# Mutations in a minibinder against a Sporomusa VRR-NUC domain-containing protein

The surface covered by the binder centred on one helix of the target, a VRR-NUC domain-containing protein from Sporomusa, and extended to neighbouring loops and part of a second helix. The 91-residue minibinder met it with two helices of its own. Nothing was measured in the laboratory: all structures and outcomes were computed predictions.

Target sequence: MDNFLRIQKQPEPSETEILRGIRQYLQIHGWFVIRHHQGLGSHKGLSDLTAIRNGVTVYIEVKKPKGYQSSAQKKFQADVEVHGARYILAKGIEDIKCLCDRVG

Starting binder: GEGEGEGGLGSREFTLKMNVKIIKDAIVNLKEMLEEEELNPHVEEQLSNLEYVAEQVKKSKKYRNEYQDILDELDEVIAQLRAKMAALAAQ

The two are predicted to dock like this:
Amino acid sequence: MDNFLRIQKQPEPSETEILRGIRQYLQIHGWFVIRHHQGLGSHKGLSDLTAIRNGVTVYIEVKKPKGYQSSAQKKFQADVEVHGARYILAKGIEDIKCLCDRVG
Amino acid sequence: GEGEGEGGLGSREFTLKMNVKIIKDAIVNLKEMLEEEELNPHVEEQLSNLEYVAEQVKKSKKYRNEYQDILDELDEVIAQLRAKMAALAAQ
């Protein structure tokens, strides 16, 4: 019996897919989005994205649903927050929709 | 658990569902922009990014058919914004 699994269709997205959606969502809502790539000279724990709109800077770390921050990423978060920037650990578009609210 | 549907598995289905969510929220934002007296200088880039997302949804026959009303509404709102941009530029 050949069993093709059709029971659960909850997506198991990659970090890349989640990041792309977040980037697109923010860009469509007027944010300037910078994708960071790790390399020589990169700040340890640097978030995946920086989003800027109307003078507001948000650092966004993208993780799969079961993912978590490294210690370097937690330190980076603390450092940017103490200097007045906002930081979001995002596992999907739902986690950054608040940046795109029309009226509060 | 949800055990519904005959949809495909994996990342393509996730991407299509995500793109539909992006489109729905964007329509609300664009309609708000139509009510404003001026448009910021980055509107064309926003529209181009949104058209790319919509194009990906339209490539799926299933999703295009299921979300035709939303896709038509988006096309109309984009056309209205481009007409507004042209009118503002003619002033």

Binder helix 1 ran from target P13 and I18 past I93 and Y25 to H29 and R102, while helix 2 lay against target Q24 and I28. Each variant was built on, and compared with, the current lead, initially the starting binder.

## V to E at position 28, N to Q at 29, L to I at 50

Binder V28 had no consistent partner, N29 rested on target H29, and binder L50 on target I28. Per the model, binding moved sharply downward. No reliable pose emerged, and the loss could not be assigned to one mutation.

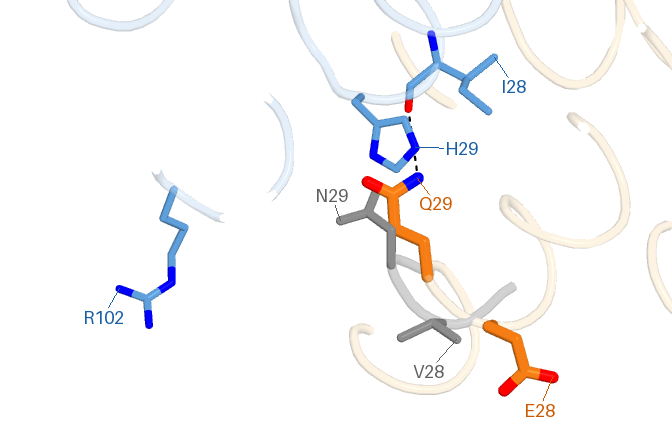
Mutations N to Q at position 29 and V to E at 28 near target I28, H29 and R102, with old side chains gray, new ones orange and target residues blue. In every panel, a dashed line is a polar contact in that particular model; some don't hold up in repeat predictions, and the text doesn't count them.

## E to D at position 2

Binder E2, in the N-terminal loop, made no lasting target contact. In this variant, the predicted interaction was essentially preserved. The shorter acid likewise found no partner, and the mutation was not kept.

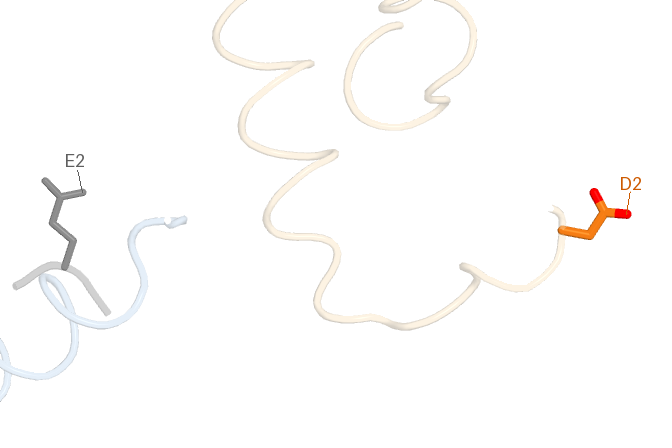
E to D at position 2, with the old binder overlaid on the new pose and no target residue nearby.

## V to T at position 53

Binder V53, on helix 2, lay against target Q24. With threonine, predicted affinity rose greatly, and this variant became the current lead.

T53 hydrogen-bonded to target R20 and Q24. Threonine resembles valine in shape but carries a hydroxyl, which probably suited these polar neighbours better. The pose also shifted: binder F14, M18 and I22 gained packing against target P65, I18 and Q24, respectively. Binder I22 left target Y25, and hydrogen bonds from binder S11 and D25 to target E17 and Y25 were lost.

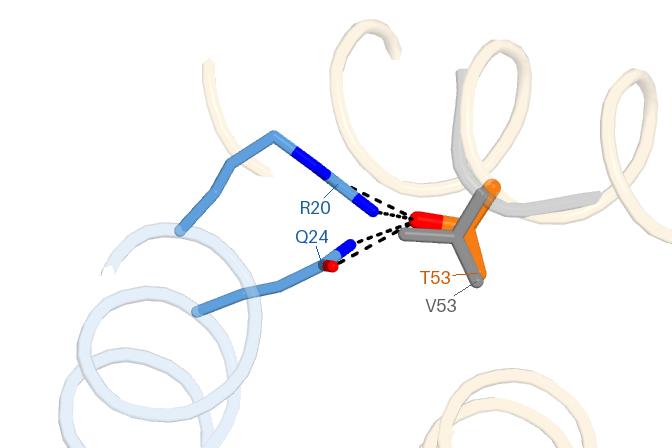
V to T at position 53 beside target R20 and Q24, with the old binder overlaid on the new pose.

## F to L at position 14, K to R at 21, Y to A at 52

Binder F14 sat against target P13, I18 and P65, binder K21 formed a salt bridge with target E94, and binder Y52 leaned on target R20. Computed binding came out far weaker than for the current lead. The pose was uncertain; removing the aromatic rings may have cost packing, but no mutation was isolated.

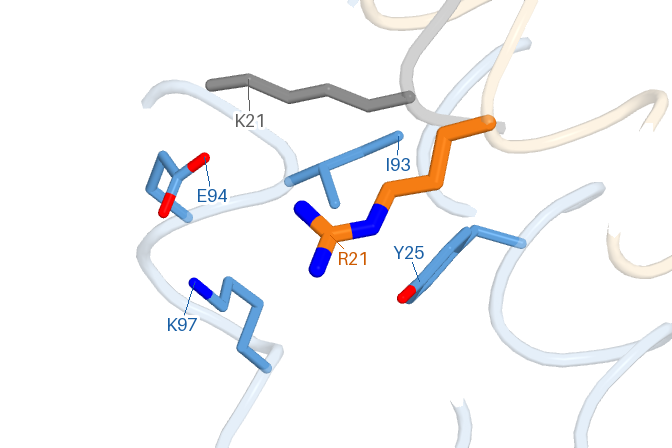
K to R at position 21 near target Y25, I93, E94 and K97.

## D to F at position 25, E to I at 45, L to Y at 50

Binder D25 contacted target Y25 and H29, hydrogen-bonding to the latter. Binder E45 only grazed target R23, as binder L50 did target Q24 and I28. Modelled binding dropped steeply, leaving no dependable pose. Trading a hydrogen-bonding acid for bulk was one possible cause.

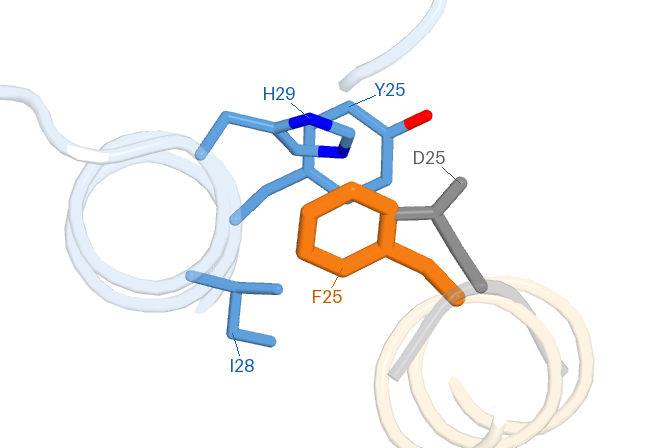
D to F at position 25 near target Y25, I28 and H29, with the variant overlaid on the earlier pose.

## S to L at position 11, F to L at 14, A to V at 26

Binder S11 lay along target P11, E12 and P13, binder F14 met target P13, I18 and P65, and binder A26 brushed target I28. The predicted interaction was greatly weakened, and the binder could not be placed reliably. Leucine at 14 again accompanied a large loss, though again alongside other mutations.

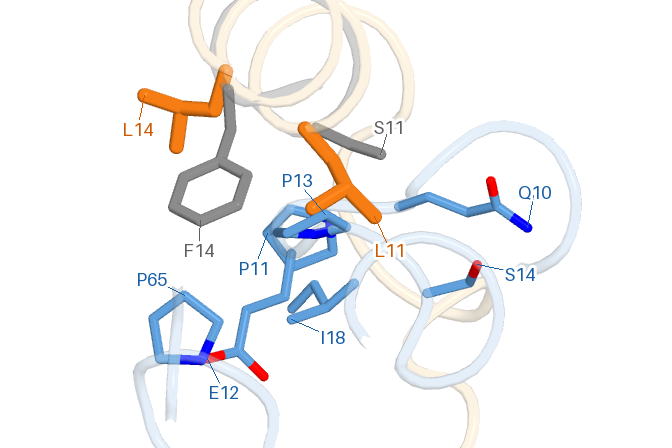
S to L at position 11 and F to L at 14 near target P11, E12, P13, I18 and P65, overlaid on the earlier pose.

## G to E at position 3, K to T at 21, N to K at 29

Binder G3 had no regular partner, K21 paired with target E94, and binder N29 touched target I28. Predicted affinity rose, and all three mutations passed into the current lead.

Binder E3 remained free, and T21 gave up the salt bridge, only skimming target Y25, I93 and K97. Binder K29 lay across target I28 and H29, despite the nearby positive charge of target R102. Binder D25 switched its hydrogen bond from target H29 to Y25 and gained a salt bridge to target K97, while binder N49 gained packing against target Q24. These gains plausibly outweighed the losses, but no single mutation could be credited.

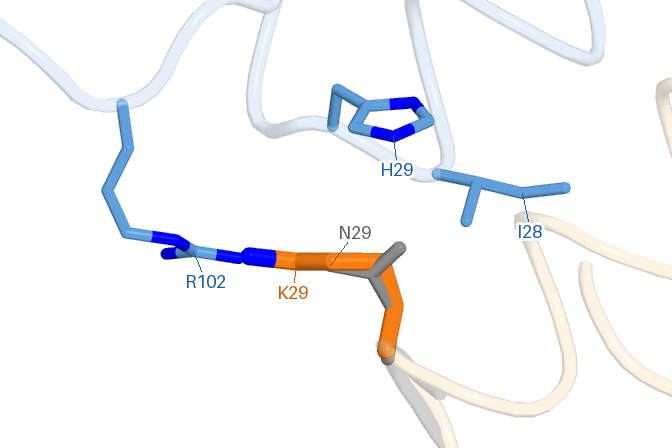
N to K at position 29 beside target I28, H29 and R102.

## S to A at position 11

Binder S11 rested on target E12 and P13. Computed binding came out about equal to that of the current lead, which was retained. A11 made the same contacts, suggesting that the hydroxyl contributed little.

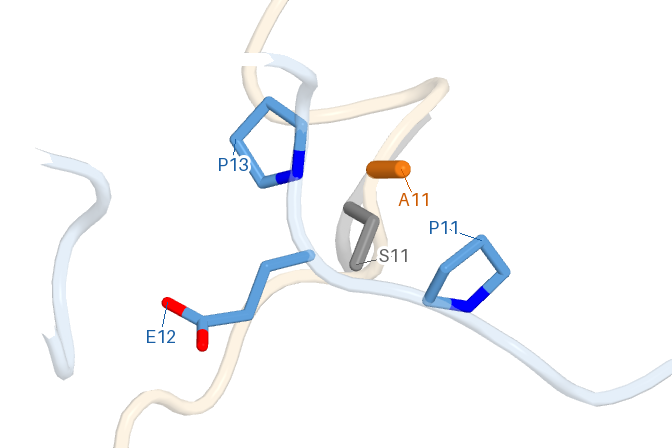
S to A at position 11 beside target P11, E12 and P13.

## E to A at position 2, E to K at 3, F to I at 14

Binder E2 and E3 had no stable contacts, whereas F14 spanned target P13, I18 and P65. Per the model, binding moved downward. Binder I14 reached only target P65. A smaller, branched side chain probably could not replace the ring, although the loop mutations may have contributed.

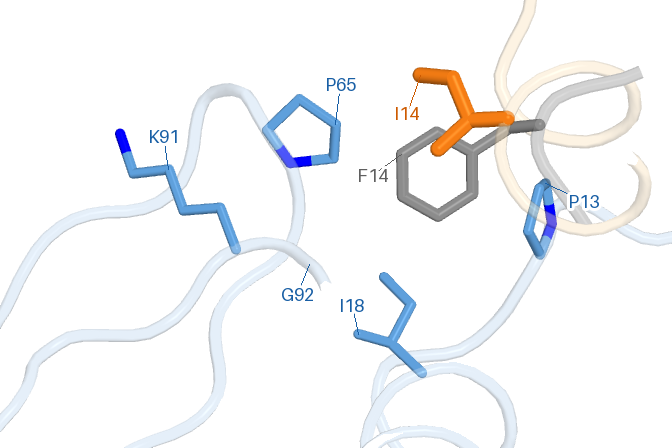
F to I at position 14 near target P13, I18, P65, K91 and G92.

## A to M at position 26

Binder A26 sat against target I28. In the methionine variant, the predicted interaction was severely weakened.

M26 touched target Y25 as well as I28, and binder S11 and Y52 gained hydrogen bonds. However, binder M18 and I22 lost their packing against target G21 and Q24, respectively, and binder N19 lost its hydrogen bond to target R20. The longer side chain may have wedged the helices apart.

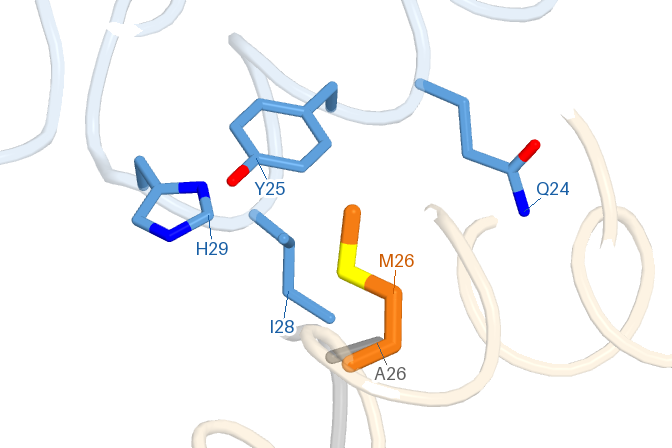
A to M at position 26 near target Q24, Y25, I28 and H29.

## M to L at position 18, I to M at 22, Q to L at 46

Binder M18 and I22 together covered target I18, G21, Q24 and I93, and binder Q46 hydrogen-bonded to the backbone of target Q27. Predicted affinity fell steeply, with no trustworthy pose. A reshaped hydrophobic core or leucine's lack of a hydrogen-bonding side chain could each have been responsible.

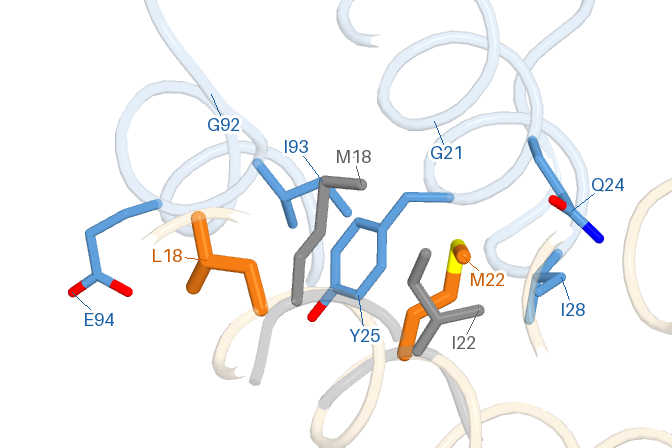
I to M at position 22 and M to L at 18 near target G21, Q24, Y25 and I93.

## M to Y at position 18

Binder M18 fitted among target I18, G21 and I93. Computed binding came out far weaker than for the current lead.

Binder Y18 kept those partners, reached target E17 and hydrogen-bonded to the backbone of target I18. Yet the pose shifted, and despite further new contacts, binder F14 left target P65, binder I22 left target Q24, and binder D25 lost its hydrogen bond to target Y25. The rigid ring probably fitted over the glycine less well than flexible methionine.

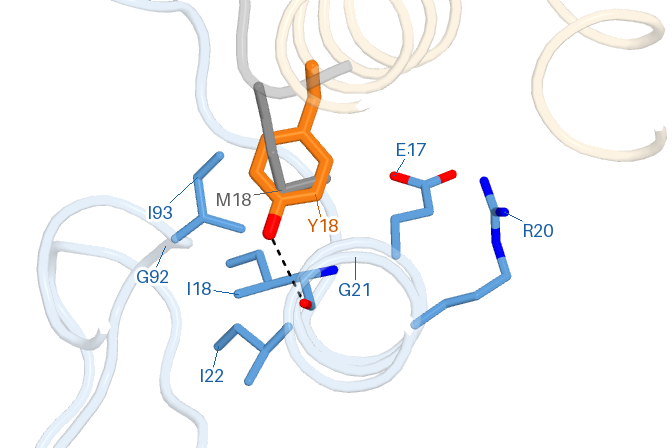
M to Y at position 18 near target E17, I18, G21 and I93.

## S to D at position 11, N to Y at 19, A to F at 26

Binder S11 touched target E12 and P13, binder N19 hydrogen-bonded to target R20, and binder A26 met target I28. Modelled binding moved far downward.

In a shifted pose, binder D11 approached the similarly charged target E12, binder Y19 lacked the hydrogen bond, and F26 spread over target Q24, Y25 and I28. Binder Q46 and N49 also lost hydrogen bonds. Repulsion, lost bonding and crowding may all have contributed.

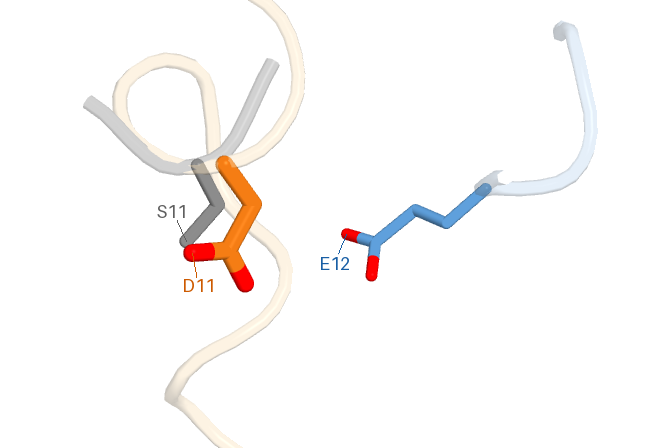
S to D at position 11 beside target E12, with the old binder overlaid on the new pose.

## L to F at position 50

Binder L50 leaned on target I28. With phenylalanine, predicted affinity fell. The ring kept that contact, but binder Q46 lost its bond to the target Q27 backbone, and binder D25 exchanged its salt bridge with target K97 for a hydrogen bond to target H29. The extra bulk may have disturbed these polar pairings.

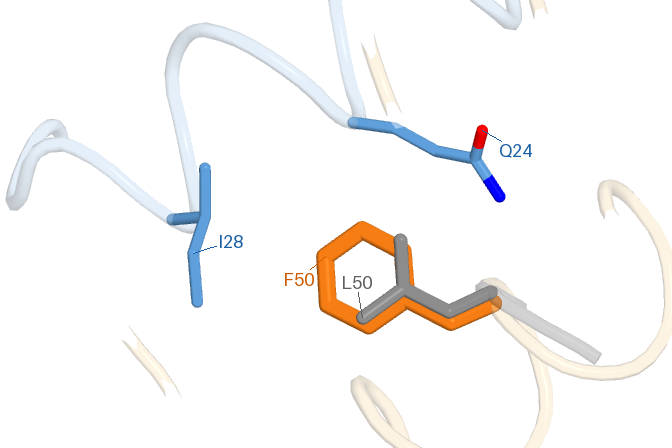
L to F at position 50 beside target Q24 and I28.

## E to K at position 2, K to M at 29, Q to F at 46

Binder E2 was unengaged, K29 lay on target I28 and H29 near R102, and binder Q46 bonded to the target Q27 backbone. The predicted interaction was weakened.

Binder M29 kept the packing without the charge, F46 touched target Q27 without a hydrogen bond, and binder D25 again traded target K97 for H29. The polar losses possibly outweighed any relief of repulsion.

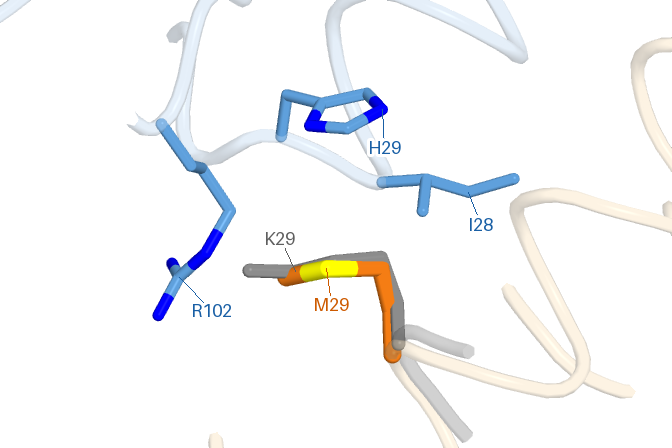
K to M at position 29 beside target I28, H29 and R102.

## K to Y at position 29

Binder K29 stretched across target I28 and H29. With tyrosine, predicted affinity declined. Y29 retained only target I28, while binder N49 and Y52 lost packing against target Q24 and R20, respectively. The ring apparently followed this surface less well than lysine's flexible chain.

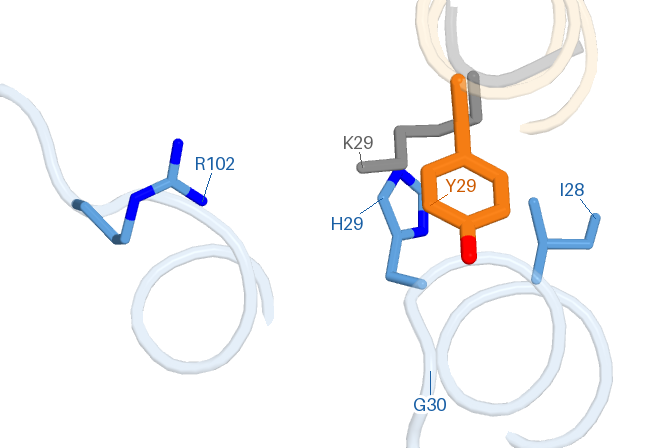
K to Y at position 29 near target I28, H29, G30 and R102.

## The resulting design and the target's preferences

The best design, predicted to bind far better than the start and with a confidently modelled interface, carried G to E at position 3, K to T at 21, N to K at 29 and V to T at 53.

Final binder: GEEEGEGGLGSREFTLKMNVTIIKDAIVKLKEMLEEEELNPHVEEQLSNLEYTAEQVKKSKKYRNEYQDILDELDEVIAQLRAKMAALAAQ

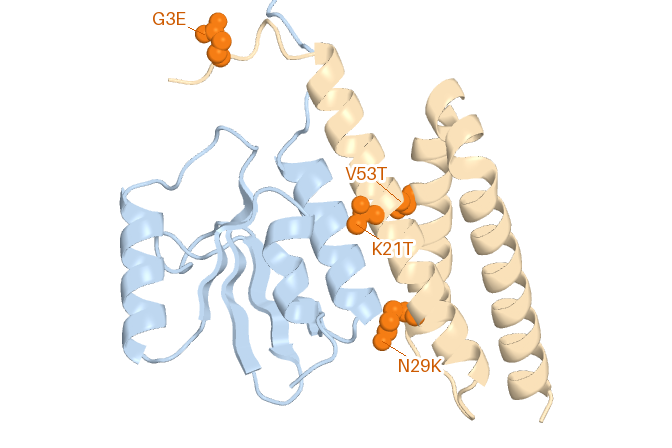
The final complex, with the target pale blue, the binder pale orange and mutated side chains as orange spheres.

The predictions favored a closely fitted hydrophobic strip on binder helix 1: phenylalanine at 14 against target P13, I18 and P65, flexible methionine at 18 and isoleucine at 22 over target G21 and I93, and small alanine at 26 against target I28.

Around that strip, they favored polar partners. The clearest case was threonine at binder position 53, bonding to target R20 and Q24. Binder N19, D25 and Q46, which engaged target R20, Y25 and K97, and the Q27 backbone, respectively, also appeared useful, although none was mutated alone. Lysine at binder position 29 fared better than tyrosine despite the nearby target R102.

Conservative mutations at binder positions 2 and 11 mattered little. The predictions disfavored extra bulk at 18, 26 and 50 and, less certainly, loss of the ring at 14 or an acid facing target E12. Larger side chains that added contacts locally repeatedly lost others elsewhere.